The target is papillomavirus protein E6.

Target sequence: MERLLPHNLEDYCRVFAISFFEIRMPCLFCKFTVPTVDLASFHCKQLRLVWRDSACFACCGKCIRLLAKHEFDHYCICVCKGTTLEHLCKKDLASVIVRCVECLSLLDFAEKLYCDRKGLPFYLVRTHWRNCCRNCLRKDDWEQCEY

Starting minibinder: SDKEIRRIYYELLPGDIDIKERIKILEDLLKNASGEIKELIKRIIKALKEEEKELEKEFKKQQ

Predicted starting complex, target first:
């Protein structure tokens, strides 16, 4: 039983034999049912499901943003350029895992490169590197890929 | 509380970073570092070690 507890939504659907669109899962923080759009976003961010007393939780987009802000405000250790980041990690920028400061989305190589070229600094928050994903960079923009 | 938020944060993201491996890389870099980069590396190592200590306390409580 314990060995079969899923840690992501793909495995959750497989283990419990339900469609992704049938999932009704509470948010760990606010306890409201996480909207399907937010569940899809949670999955794409590769965040882990949290289990409490046999109940399974995800996080809604609003609570993820509040968490990200709290962690940044309290636990930002340093800032650096992309070249310094590559030196510190002994990895190419393409290989370094970076998450968004606002929404915790994983940044792809194009996003990391854009941040570096625009002079947007990389932040170390606790143990994770942060910058801005393309969606959060476009928040003041009315382009059609906003969610 | 800060302790509860730390636990939840790492439950959501437990596989992003191997803290011990990162510390080893930084300690190796420190051997030849100088100037501002040396001080930056020292600060990061200190922060990572403190975080590792706090996480070990939380994991042992769960046992």
């Amino acid at each position: 039983m314990e060995r079969l507890l899923p840690h992501n939504l793909e495995d959750y659907c497989r283990v419990f034999a339900i469609s992704f669109f049938e999932i009704r899962m509470p948010c760990l923080f606010c306890k409201f049912t996480v909207p399907t759009v937010d569940l899809a976003s949670f999955h794409c961010k590769q965040l882990r499901l949290v289990w409490r007393d046999s109940a399974c939780f995800a996080c809604c987009g609003k609570c993820i943003r509040l968490l990200a802000k709290h962690e940044f405000d309290h636990y930002c250790i340093c800032v650096c350029k992309g070249t310094t980041l590559e030196h510190l990690c002994k990895k190419d920028l393409a290989s370094v895992i970076v998450r968004c400061v606002e929404c915790l989305s994983l940044l792809d190589f194009a996003e990391k490169l854009y941040c570096d070229r625009k002079g947007l600094p990389f932040y170390l928050v606790r143990t994770h590197w942060r910058n801005c994903c393309r969606n959060c960079l476009r928040k003041d923009d009315w382009e059609q890929c906003e969610y | 509380s800060d302790k509860e938020i730390r636990r939840i944060y790492y439950e959501l993201l437990p596989g992003d970073i191997d803290i011990k491996e990162r510390i080893k890389i930084l300690e190796d870099l420190l051997k030849n570092a100088s100037g501002e980069i040396k001080e930056l590396i020292k600060r990061i190592i200190k922060a990572l070690k403190e975080e590792e200590k706090e996480l070990e306390k939380e994991f042992k409580k769960q046992q």

All structures here are computed rather than measured, so every effect on binding is a prediction.

The first design makes Ile25→Thr + Leu29→Val + Leu48→Val in the starting binder, the initial template. The old residues touch, respectively, the target's Lys90, its His87/Leu88/Lys90 patch and its Thr127. Carrying these mutations, the modeled complex appears about as stable as the template, which stays. Val29 loses target Leu88, Thr25 adds Cys89 and Val48 keeps Thr127, suggesting that modest shortening is tolerated here.

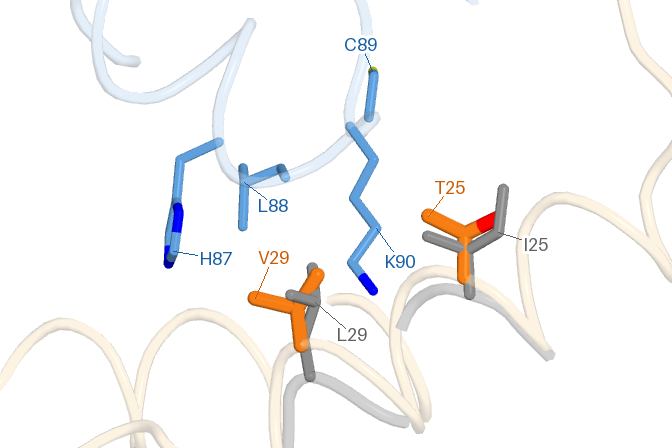
Leu29→Val and Ile25→Thr beside target His87, Leu88, Cys89 and Lys90, with old side chains gray, new ones orange and target residues blue. Dashes in these pictures mark polar contacts in a single prediction; the description keeps to bonds found in a majority of the models.

In Ile5→Leu + Tyr9→Ala + Ile37→Met, the outgoing isoleucines touch target His70 and His87, while the tyrosine lies against Leu67, Glu71 and Arg126 and hydrogen-bonds to His128 and Arg130. Once these mutations are introduced, the predicted interaction strengthens, and this design becomes the template. Ala9 retains only target Glu71, Met37 keeps His87, and Leu5 adds Phe29. The added nonpolar contact may help, though no mutation is tested alone.

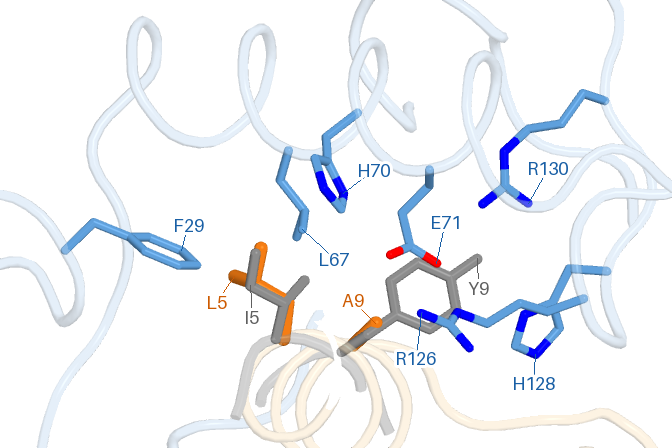
Tyr9→Ala and Ile5→Leu near target Phe29, His70, Glu71 and His128.

Leu13→Gln + Asp16→Phe replaces a leucine touching target Leu47, Arg99 and His128, and an aspartate paired with target Lys91. The variant's predicted grip neither tightens nor loosens, and the template stands. Gln13 hydrogen-bonds to target Glu71 and Arg130, perhaps offsetting the lost salt bridge, while Phe16 finds no lasting partner.

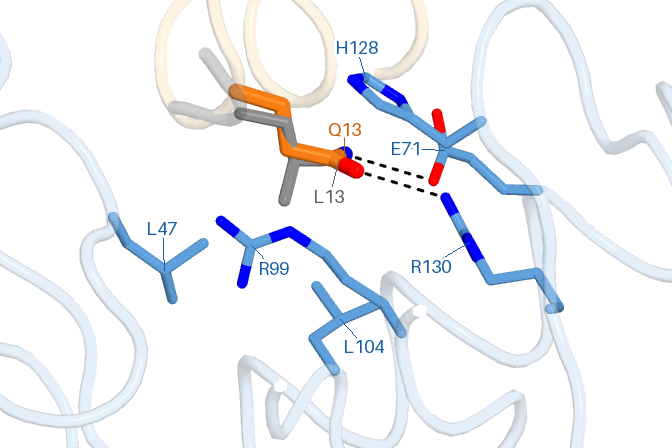
Leu13→Gln among target Leu47, Glu71, Arg99, His128 and Arg130.

Arg7→Trp + Leu12→Gln + Ile44→Leu alters an arginine near target Arg52, a leucine nestled among target Phe29, Phe42, Val50 and Cys59, and an isoleucine on target Cys78, Leu88 and Leu124. I read the prediction as a loss for binding. Trp7 only grazes the target, and Leu44 trades Leu124 for Ile77. Gln12 keeps the backbone hydrogen bond to target Arg48 but packs only against Val50; an amide probably suits this greasy pocket poorly.

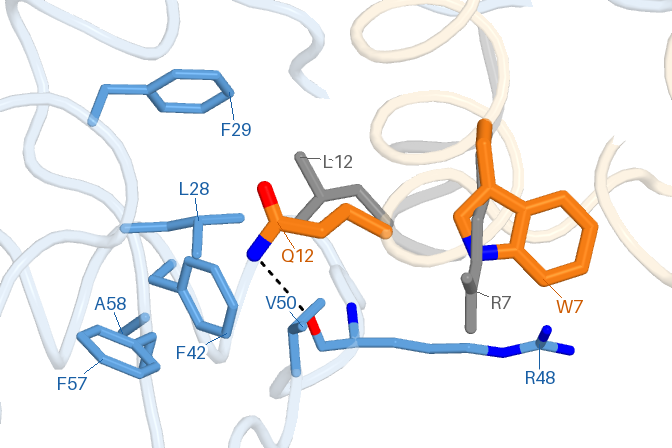
Leu12→Gln and Arg7→Trp with target Phe29, Phe42, Arg48 and Val50.

Leu12→Ile + Leu40→Asn changes the same pocket leucine and another resting on target Cys78. With this pair, the modeled complex appears less stable than the template. Ile12 touches target Leu67 instead of the pocket residues, and Asn40 loses its contact. Both branching near the backbone at position 12 and polarity at position 40 could contribute.

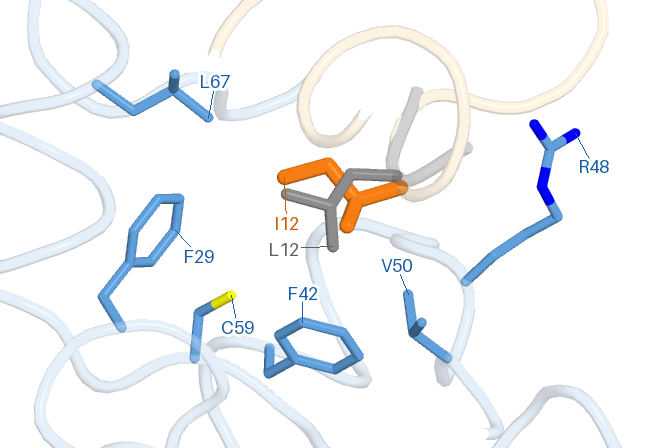
Leu12→Ile with target Phe42, Val50, Cys59 and Leu67.

Leu13→Phe + Arg43→Lys exchanges the leucine beside target Leu47, Arg99 and His128 and an arginine skimming target Ile77 and Cys78. With both in place, the predicted interaction persists essentially unaltered, and neither is kept. Phe13 swaps target Arg99 for Leu104, and Lys43 hydrogen-bonds to the target's Ile77 backbone. Position 13 seems to accept varied side chains.

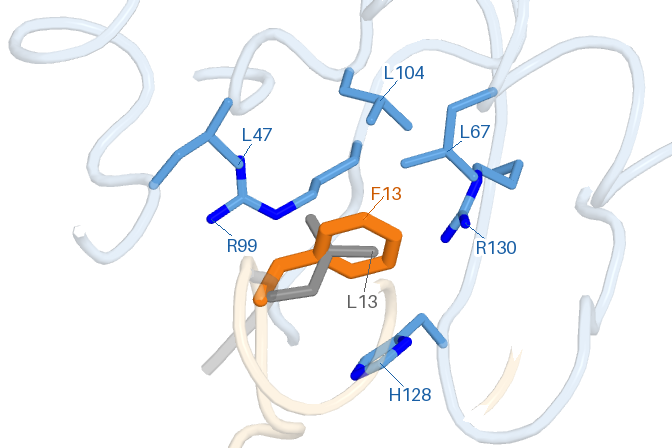
Leu13→Phe with target Leu47, Arg99, Leu104 and His128.

Leu29→Phe + Ile41→Met changes two binder residues that share target Leu88. The predicted grip loosens sharply. Met41 still reaches Leu88, but Phe29 keeps only Lys90 of its target patch, and binder Leu26 also leaves Leu88. The ring may be too bulky for this closely fitted cluster.

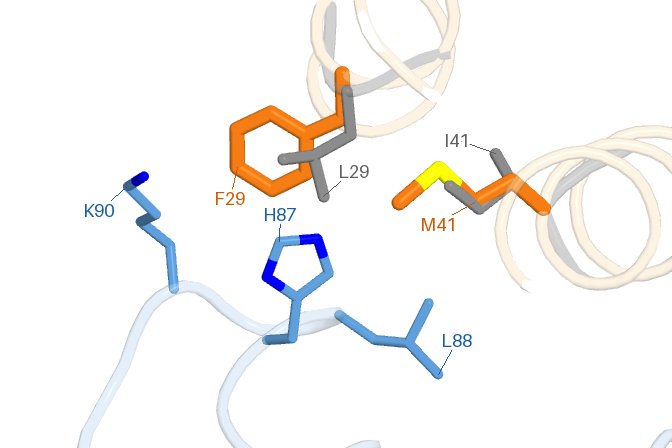
Leu29→Phe and Ile41→Met beside target His87, Leu88 and Lys90.

Glu11→Gln + Leu26→Pro + Leu48→Asp replaces a glutamate paired with target Arg52 and leucines on target Leu88 and Thr127. As I see it, this is a large predicted loss for binding. The binder cannot be placed reliably, so no new contacts can be read. Proline within a helix and a charge at a nonpolar position could both disturb its fold.

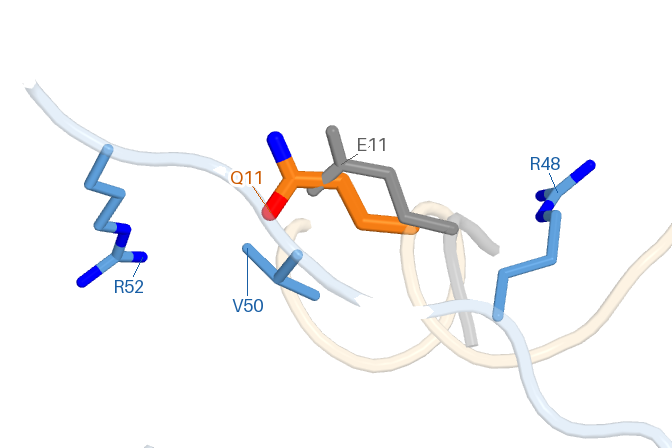
Glu11→Gln with target Arg48, Val50 and Arg52.

Leu48→Ala + Glu51→Asp shortens side chains touching target Thr127 and Arg126, respectively. Carrying both, the modeled complex appears less stable than the template. Asp51 preserves the salt bridge to Arg126 without packing against it, and Ala48 falls short of Thr127. Charge alone apparently cannot replace the lost packing.

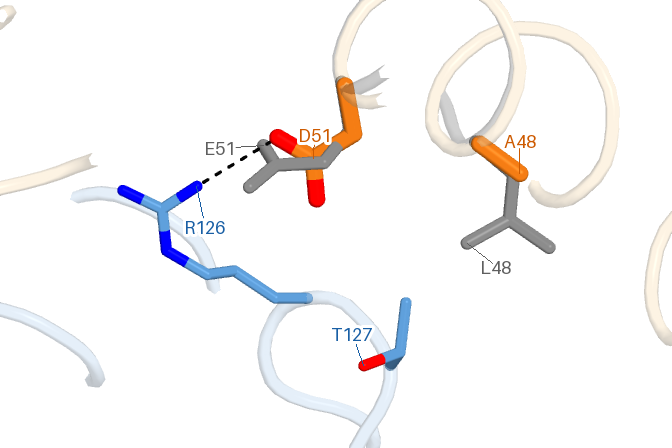
Glu51→Asp and Leu48→Ala beside target Arg126 and Thr127.

Ala9→Tyr + Pro14→Asn + Arg22→Gln changes an alanine on target Glu71, a proline on target Arg48 and an arginine with only glancing contacts. Once these are introduced, the predicted interaction strengthens, giving a new template. Tyr9 regains target Leu67, Arg126 and the hydrogen bond to Arg130; Asn14 stays on Arg48, and Gln22 bonds to the target's Leu88 backbone. The ring plausibly helps, although an earlier design improved while losing it.

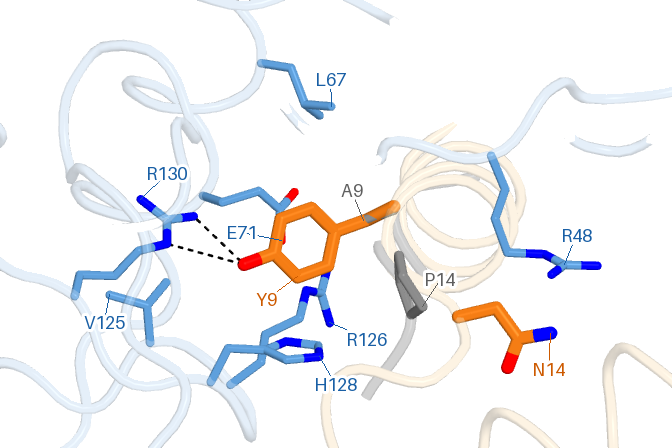
Ala9→Tyr and Pro14→Asn with target Arg48, Leu67, Arg126 and Arg130.

Glu11→Asp + Leu29→Val + Leu48→Val trims residues lying on the target's Val50 and Arg52, its Leu88 patch and its Thr127. The predicted grip is neither tighter nor looser, so the template remains. Asp11 leaves target Val50 but still pairs with Arg52, while the valines hold His87, Lys90 and Thr127. These surviving contacts seem sufficient.

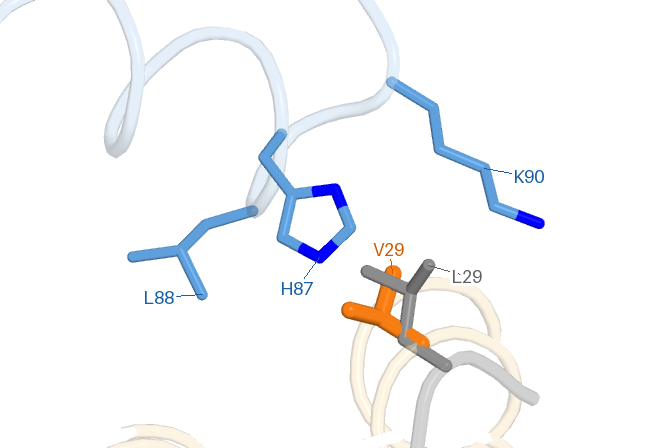
Leu29→Val beside target His87, Leu88 and Lys90.

Ile8→His + Gln22→Met + Leu29→Val replaces an isoleucine on target Leu28 and Phe29, along with two residues contacting target Leu88. To my eye, the prediction is a loss for binding. His8 keeps its neighbors and hydrogen-bonds to target Arg52, but Met22, Val29 and binder Ile44 all lose Leu88. Since Val29 was tolerated before, suspicion falls on the other mutations or on the combination.

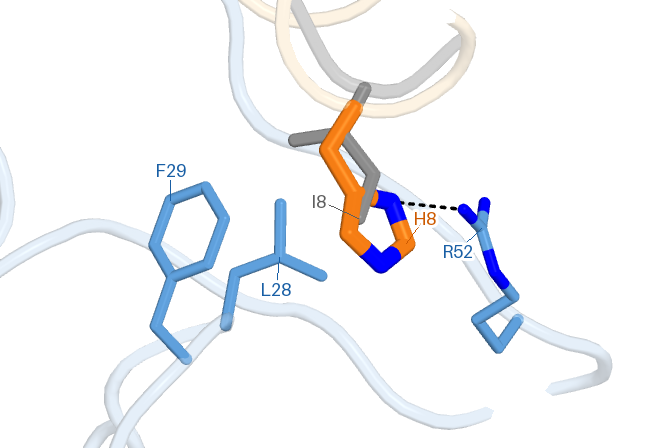
Ile8→His with target Leu28, Phe29 and Arg52.

Glu4→Ala + Leu13→Met changes a glutamate paired with target Arg52 and a leucine now touching target Arg99 and His128. Carrying this pair, the modeled complex appears more stable than the template, which it replaces. Ala4 has no steady partner, Met13 lies against target Arg99 and Leu104, and binder Tyr9 gains His128. Flexible methionine may fit better, or alanine may favor the helix; the salt bridge seems dispensable.

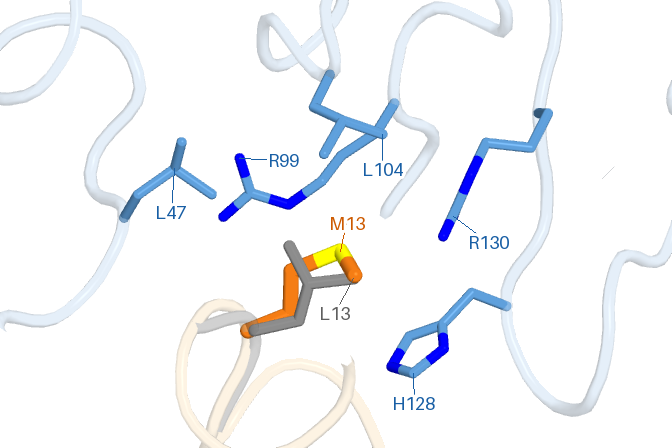
Leu13→Met among target Arg99, Leu104 and His128.

Tyr9→His + Tyr10→Trp + Leu12→Arg exchanges both tyrosines beside target Arg126 and His128, plus the pocket leucine. After these substitutions, the predicted interaction persists at about the same strength, and the template is retained. The binder shifts, however: His9 meets target Leu28, Val50 and Arg52, Trp10 meets Phe29, Leu67 and Leu104, and Arg12 has only a backbone hydrogen bond to Arg48. New aromatic packing may compensate for the missing leucine.

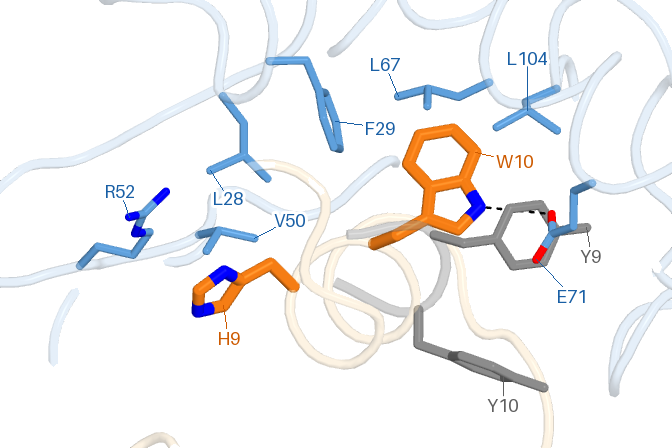
Tyr10→Trp and Tyr9→His near target Leu28, Phe29, Val50 and Leu67, with the old binder laid onto the new pose.

Tyr10→Leu + Leu12→Gln + Leu48→Thr alters the pocket leucine and two residues contacting target Thr127. This variant's predicted grip loosens. The binder again shifts, placing Leu10 on target Glu71, while Gln12 and Thr48 merely brush the surface. Here, it seems, nothing makes up for the lost packing.

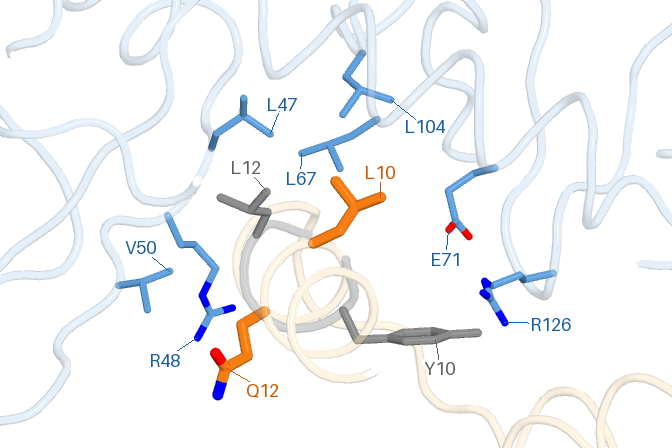
Leu12→Gln and Tyr10→Leu with target Arg48, Val50, Glu71 and Arg126.

Asp16→Asn + Leu29→Phe + Leu40→Ala replaces an aspartate now paired with target Arg99 and leucines on the target's Leu88 patch and Cys78. I take this as a large predicted loss for binding. Asn16 gives up the salt bridge and hydrogen-bonds to target His128, Phe29 loses Lys90, and Ala40 no longer reaches Cys78. Phe29 again accompanies a steep decline, which implicates its bulk without isolating it.

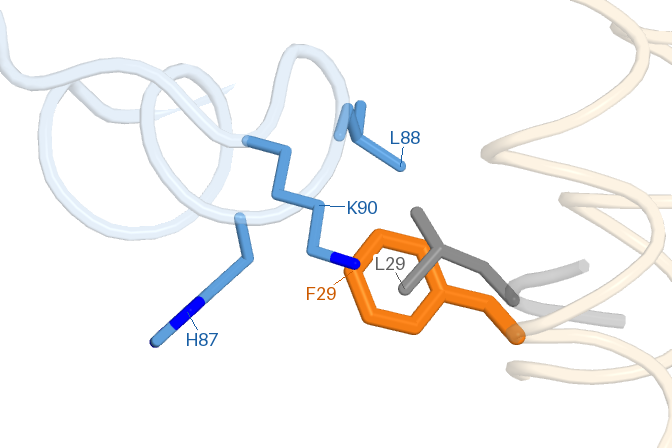
Leu29→Phe beside target His87, Leu88 and Lys90.

The best design carries Glu4→Ala + Ile5→Leu + Leu13→Met + Pro14→Asn + Arg22→Gln + Ile37→Met. It is predicted to bind far better than the start, with a confidently modeled interface.

Final sequence: SDKALRRIYYELMNGDIDIKEQIKILEDLLKNASGEMKELIKRIIKALKEEEKELEKEFKKQQ

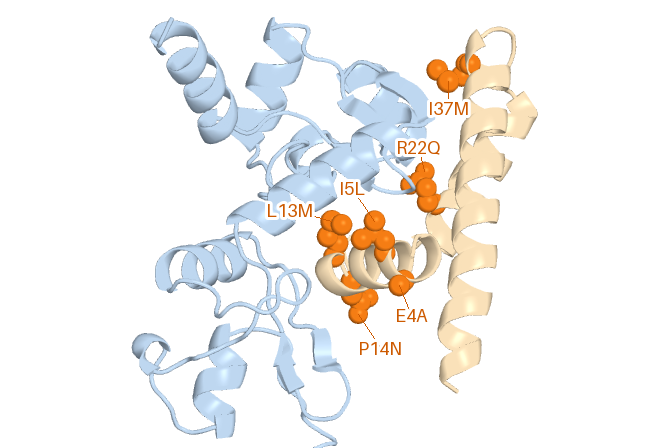
The final complex, with the target pale blue, the binder pale orange and side chains that differ from the start as orange spheres.

Against this target, the predictions favor a first helix that sets Leu12 among target Phe42, Val50 and Cys59, with Leu5 and Ile8 on target Phe29. Binder Tyr9 and Tyr10 cover the target's Arg126 to His128 stretch, although Tyr9 is replaceable. An acid at binder position 11 pairs with target Arg52, and methionine suits the tolerant position 13. On the binder's other helices, the favored side chains at 26, 29, 40, 41, 44 and 48 are aliphatic, covering target Cys78, Leu88 and Thr127, with valine tolerated at 29 and 48.

Because mutations come in groups, the cautions are inferences. The predictions disfavor glutamine or isoleucine at binder position 12, proline at 26, phenylalanine at 29, and alanine or polar residues at 40 and 48.